Q: The target is the BRCT domain of DNA ligase from Treponema pallidum.

Target sequence: QAESPLRGKSFCFSGSLRNGDRATIHRIRALGGVVRTSVTRDLSYLIFESLSQPYRTAQKLKKEQGVALEIISEDEFCRLLDQASASCTHTGET

Starting minibinder: SRMVKRYVNLARKAKKEFPGYSDVFISGITAAVLFMNGLMPPQQAEAAADEAADEMMKVSDAEMDRMARYLKRLIQ

A model of the two together, with the target as the first chain:
């Protein structure tokens, strides 16, 4: 009921605009997630918007075994947020 | 397929435009740009990017952005 569907999930954006604009960051936080400014081994998701350094770091880390981070597209990110939002309904709808 | 033809064509053009990079690097950035624009499945793009990953780490953001913009213009 008060569980946050993105609890324990961290996000970093690769774009120069960083598709992490103010509204999107607030949405992630409202769902219990966190936004990072850099890519580390414990990052959950890198949202692929550009070929900038965060993407390249994530690709290199993912190439190494034992790293669980996922590089996802903007479409996949939007689906993830929509699904998380649906699971947060207070009406208990499924 | 239409995607494969586009990938090959874009990679060929990028190789000519940016001749100082390996074929593996050019193929990797081309696949990454197609994936970013919804034109290549993530599994295929990841495989190409894995092979290019070490070289990508050596290139500046400015150069990567320039190459990405070139390829994106050819898609449109």
């Amino acid at each position: 009921q008060a569980e946050s569907p993105l609890r324990g999930k961290s996000f970093c954006f690769s774009g120069s605009l960083r598709n992490g604009d103010r509204a999107t960051i607030h949405r992630i936080r409202a769902l219990g997630g966190v936004v990072r400014t850099s890519v580390t081994r414990d990052l959950s998701y890198l949202i692929f918007e550009s070929l900038s350094q965060p993407y390249r770091t994530a690709q290199k880390l993912k190439k190494e075994q034992g790293v669980a981070l996922e590089i996802i597209s903007e479409d996949e990110f939007c689906r993830l947020l929509d699904q998380a939002s649906a699971s947060c309904t207070h009406t208990g709808e499924t | 397929s239409r995607m494969v033809k586009r990938y090959v064509n874009l990679a060929r053009k990028a190789k000519k435009e940016f001749p100082g990079y390996s074929d593996v690097f050019i193929s990797g950035i081309t696949a990454a740009v197609l994936f970013m624009n919804g034109l290549m499945p993530p599994q295929q793009a990841e495989a190409a990017a894995d092979e290019a990953a070490d070289e990508m780490m050596k290139v500046s953001d400015a150069e990567m952005d320039r190459m990405a913009r070139y390829l994106k213009r050819l898609i449109q």

A: All structures and binding changes described here are computed predictions, not measurements.

Q: What does A32W do in the binder's second helix?

A: This candidate is predicted to bind worse. Binder A32 rests against target F48, and with tryptophan no reliable bound arrangement emerges. The large ring probably lacks room. The starting design remains the reference, the best so far.

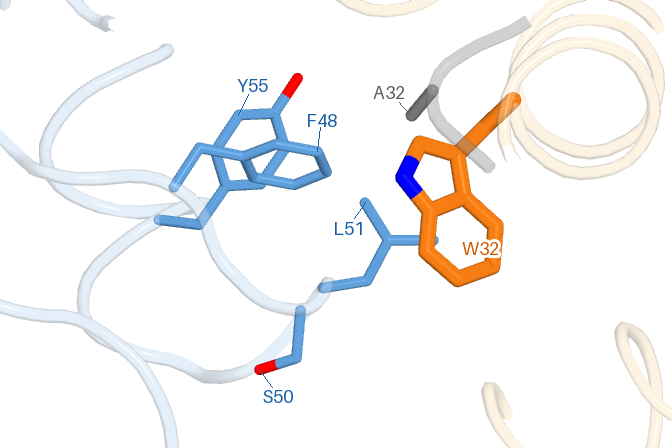
A32W is shown with the old side chain gray, the new one orange, and target F48, S50, L51 and Y55 blue. Here and below, any dashes link polar atoms that lie close in one sampled model; a bond that most other predictions lack is treated as absent in the text.

Q: How about V33I in helix 2 with A49L in helix 3?

A: Predicted affinity decreases, so neither is kept. Binder V33 grazes target L51, while binder A49 sits against target Q59. Both swaps add bulk, but the candidate's placement is uncertain and neither can be blamed alone.

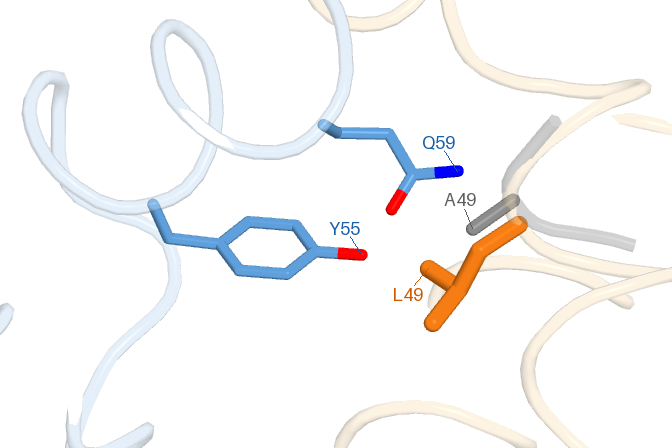
A49L is shown with target Y55 and Q59.

Q: And D50E in helix 3?

A: Predicted binding is improved. Binder D50 hydrogen-bonds to target Q59 and, through its backbone, to target K63. Glutamate instead lies against target K62 and K63, and binder M56 gains contact with target Y55 and Q59. The extra methylene may help the acidic side chain reach along the lysines. D50E enters the reference.

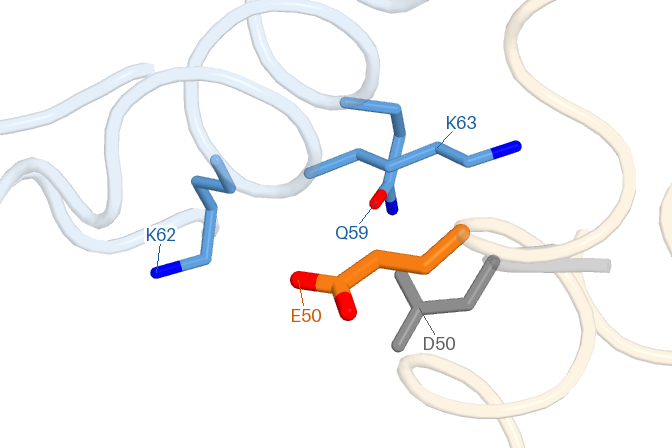
D50E is shown with target Q59, K62 and K63.

Q: What happens with F35I in helix 2 and M56D in helix 3?

A: The candidate underperforms badly in silico and is dropped. In the reference, binder F35 touches target F48 and S73, and binder M56 lies against target Y55, R56 and Q59. The candidate has no dependable pose. Losing an aromatic ring, putting a charge in a packed site, or both could be responsible.

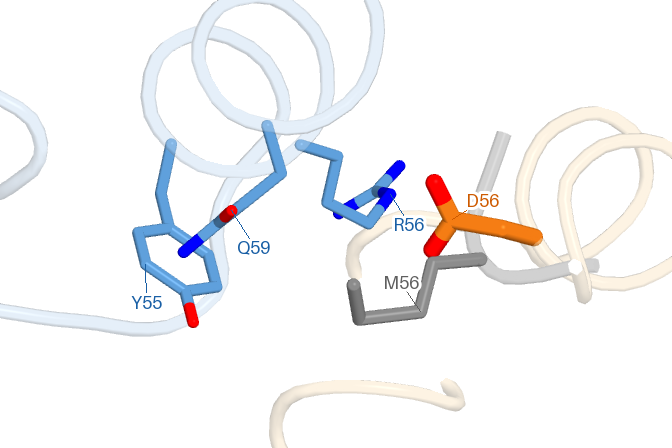
M56D, overlaid on the earlier design's pose, is shown with target Y55, R56 and Q59.

Q: What about V24T in helix 2?

A: Predicted binding is essentially unchanged. Neither valine nor the similarly sized, more polar threonine keeps contact with the target. The reference retains valine.

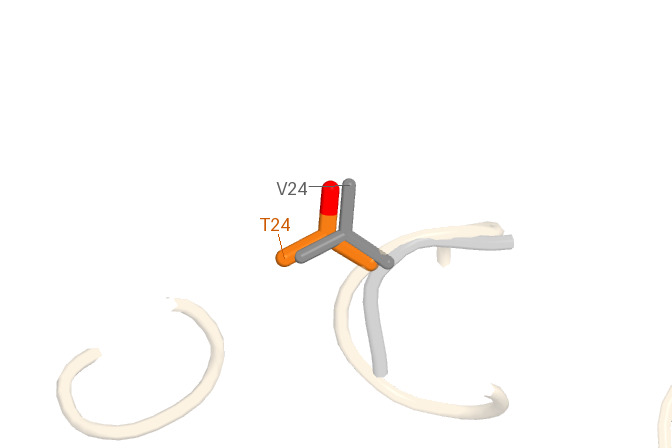
V24T is shown with no target residue near enough to draw.

Q: How do E46S and A53I fare together in helix 3?

A: Predicted affinity stays about level, and neither is adopted. Serine gives up binder E46's salt bridge to target K62. Isoleucine extends position 53's contact from target Q59 to R56, K60 and K63 as well, while binder M56 loses target Y55 and Q59. Gains and losses may cancel.

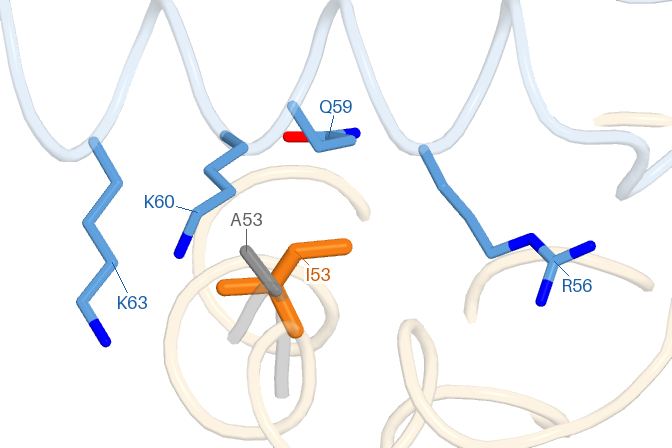
A53I is shown with target R56, Q59, K60 and K63.

Q: And G38N, in the loop after helix 2, with E46D?

A: This pair outperforms the reference in silico. Where glycine has no lasting contact, binder N38 touches and hydrogen-bonds to target D75, a natural partner for its amide. Binder D46 trades the salt bridge with target K62 for a hydrogen bond to target Q59. The credit cannot be divided, and both swaps carry forward.

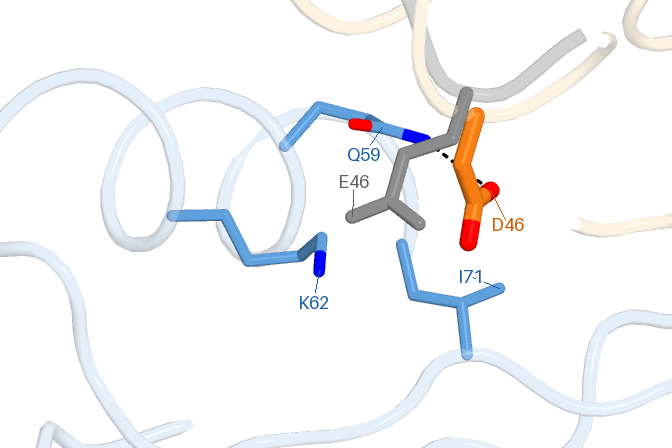
E46D is shown with target Q59, K62 and I71.

Q: What does M36F do in helix 2?

A: Predicted affinity decreases sharply, so methionine stays. Binder M36 touches target F48. Phenylalanine also reaches target E49 and S50, but binder A32 loses its contact with target F48. The rigid ring may disturb a fit that flexible methionine allows.

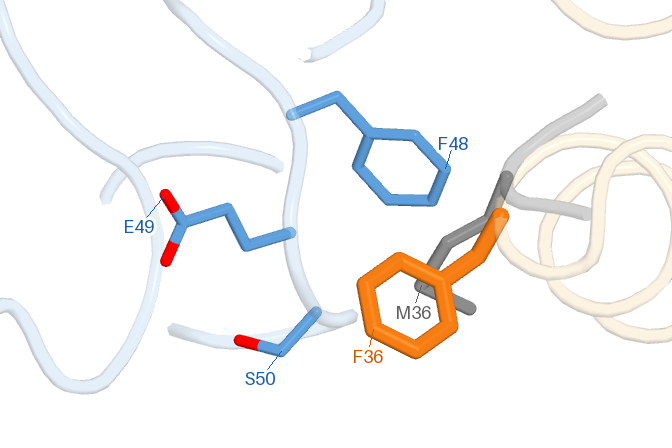
M36F is shown with target F48, E49 and S50.

Q: How about A53E and M57S in helix 3?

A: The candidate is predicted to bind far worse and is set aside. Binder A53 nestles against target Q59 and K63, and binder M57 lies along target R56 and K60. No convincing complex emerges after the swaps. Glutamate might be crowded despite the nearby lysines, or serine too short to replace methionine's packing.

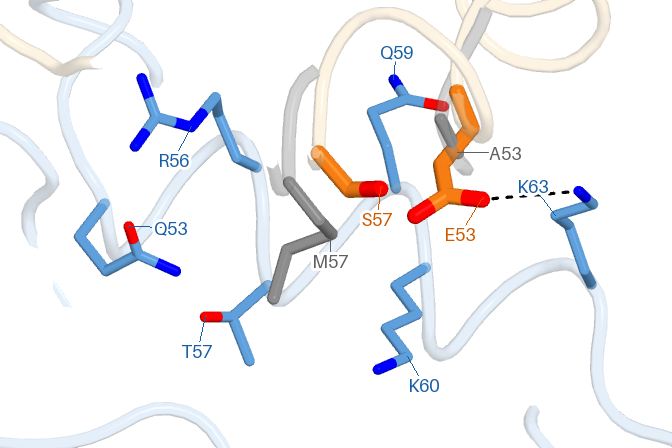
A53E and M57S are shown with target residues including R56, Q59, K60 and K63.

Q: What follows from A32P with E50D?

A: Predicted binding is greatly reduced, and the reference stands. There, binder A32 touches target F48 and Y55, while binder E50 lies against target K62 and K63 and hydrogen-bonds to the latter's backbone. The candidate cannot be placed reliably. Proline may distort helix 2, and aspartate reverses an earlier favorable swap, so either could contribute.

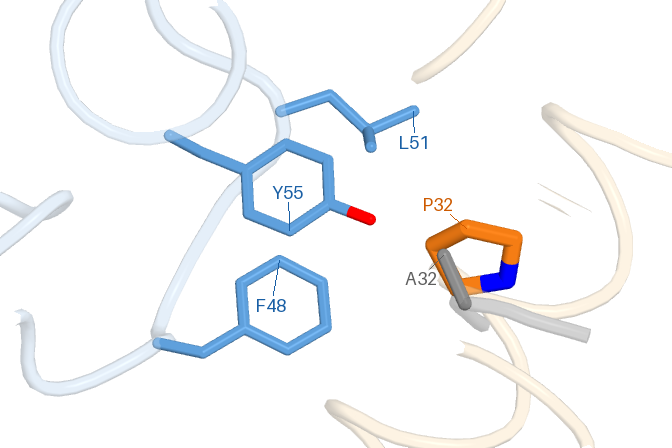
A32P is shown with target F48, L51 and Y55.

Q: And M57R with V59Y, in helix 3 and the following loop?

A: They underperform by a wide margin in silico and are not kept. Binder M57 contacts target R56 and K60, and binder V59's backbone hydrogen-bonds to target R56. Arginine could be repelled by those positive residues, or tyrosine could upset the loop, but the candidate's pose is too uncertain to tell.

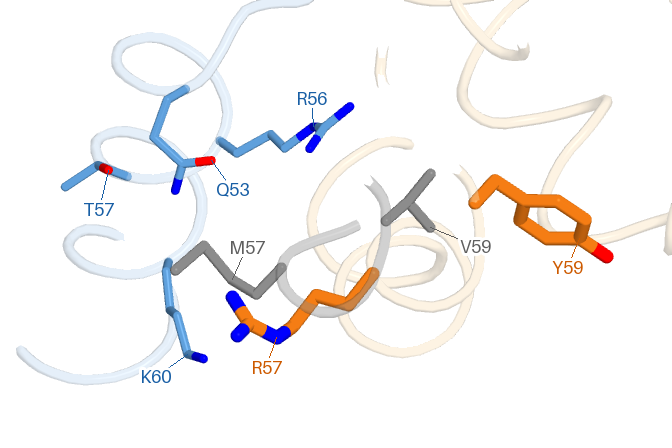
M57R and V59Y are shown with target Q53, R56, T57 and K60.

Q: What about A32M?

A: It is predicted to bind much worse, so alanine remains. Binder A32's fit against target F48 and Y55 gives way to an unresolved pose. Since flexible methionine fares poorly, as tryptophan does, this site probably needs a small side chain.

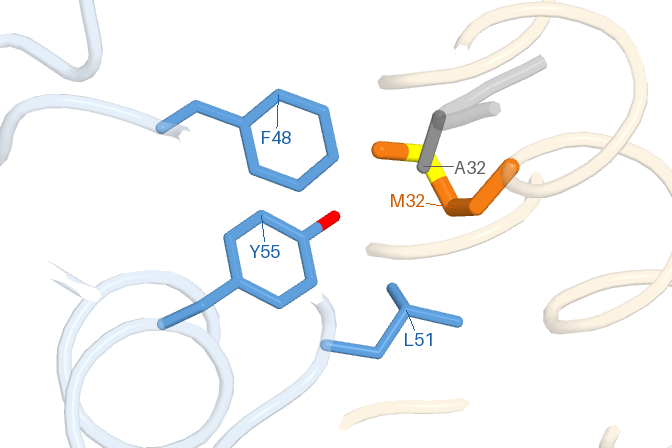
A32M is shown with target F48, L51 and Y55.

Q: How does M56N fare?

A: Predicted affinity decreases steeply, and the swap is discarded. Asparagine preserves the contact and backbone hydrogen bond with target R56 but loses methionine's packing against target Y55 and Q59. A long, nonpolar side chain seems important here, which also fits the candidate containing M56D.

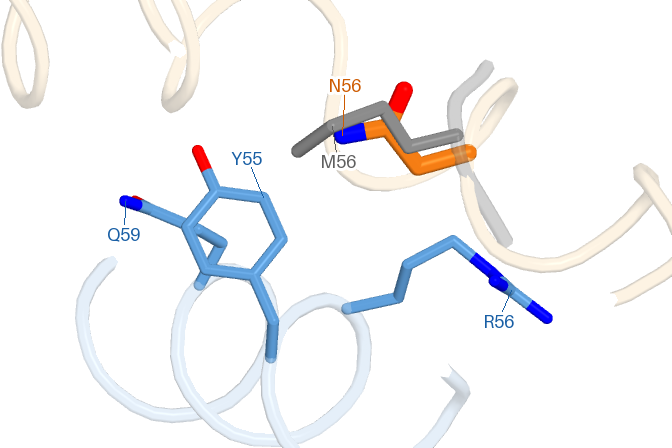
M56N is shown with target Y55, R56 and Q59.

Q: And M64S in helix 4?

A: Predicted binding is reduced. Binder M64 rests on target L51 and R56, whereas serine hydrogen-bonds to the backbone of that leucine and to the arginine. Binder M56 also loses target Q59. The new bonds apparently do not repay the lost packing, and methionine stays.

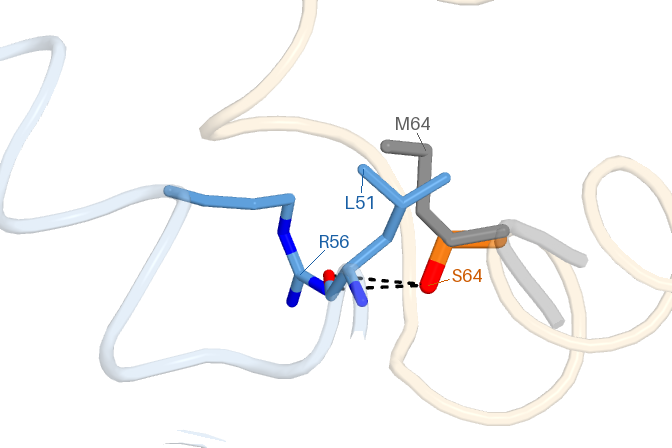
M64S is shown with target L51 and R56.

Q: What happens with F35R?

A: The candidate is predicted to bind better and becomes the reference. Binder F35 touches target F48, I71, I72, S73 and E76. Arginine still lies against target F48, while hydrogen-bonding to the backbone of target I71 and forming a salt bridge with target E76. Its hydrocarbon stem and charged tip seem to suit this mixed surface. Nearby, binder A32 shifts from target F48 to L51, which binder M36 now also reaches, and binder A49 loses target Q59.

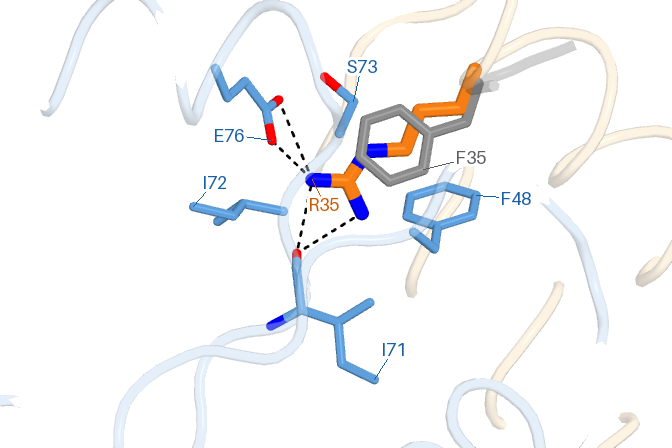
F35R is shown with target F48, I71, I72, S73 and E76.

Q: How about E51Y and A53G in helix 3?

A: Predicted binding is strongly reduced, so neither carries forward. Binder position 51 loses its backbone hydrogen bond to target K63, and glycine loses alanine's contacts with target Q59, K60 and K63. Binder M56 also loses target Q59, although binder D46 gains a salt bridge to target K62. Glycine may loosen the helix, but its effect cannot be separated from tyrosine's.

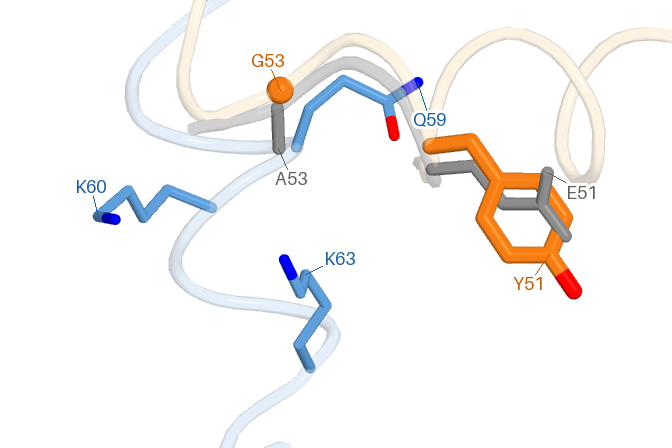
A53G and E51Y are shown with target Q59, K60 and K63.

Q: And I29V in helix 2 with D46E?

A: Predicted affinity increases, and both enter the reference. Before and after, binder position 29 only brushes target L51. Binder position 46 lightly touches target Q59 and I71, adding K62 as glutamate. Binder D54 gains packing against target K63, while binder A53 loses target K60 and binder M56 loses target Q59. These small shifts do not clearly explain the gain.

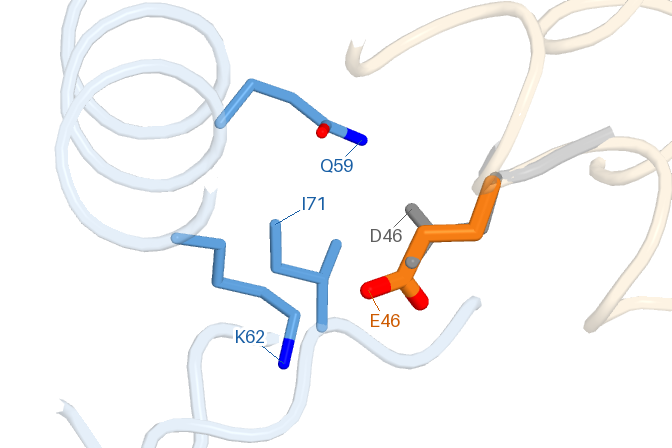
D46E is shown with target Q59, K62 and I71.

Q: Which design is best overall?

A: The current reference, which is predicted to bind far better than the start and has a confidently modelled interface. It carries I29V, F35R, G38N and D50E, with position 46 back at glutamate.

Final sequence: SRMVKRYVNLARKAKKEFPGYSDVFISGVTAAVLRMNNLMPPQQAEAAAEEAADEMMKVSDAEMDRMARYLKRLIQ

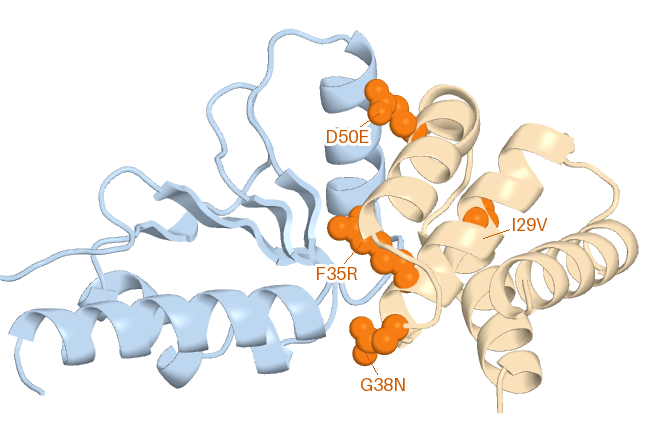
The final complex shows the target in pale blue and the binder in pale orange, with side chains that differ from the start as orange spheres.

Q: What does this target want from a binder?

A: Around target F48 and L51, the predictions favor a small alanine at binder position 32 and flexible methionines at 36 and 64. Along the target helix from Y55 to K63, they favor methionines at binder positions 56 and 57, glutamate at 50, and a nonpolar residue such as alanine at 53.

Polar partners surround that packing. Binder R35 suits target E76, and binder N38 pairs with target D75, though its benefit is never isolated. Binder D54 forms salt bridges with target K60 and K63, and binder D61 with target R56, which also bonds to the backbone of binder V59. Neither aspartate is varied, so their support comes from modelled contacts alone.

The predictions disfavor bulk at binder position 32, phenylalanine at 36, and short polar replacements at 56 or 64. Paired swaps also suggest caution with proline at 32, glycine or glutamate at 53, and serine or arginine at 57.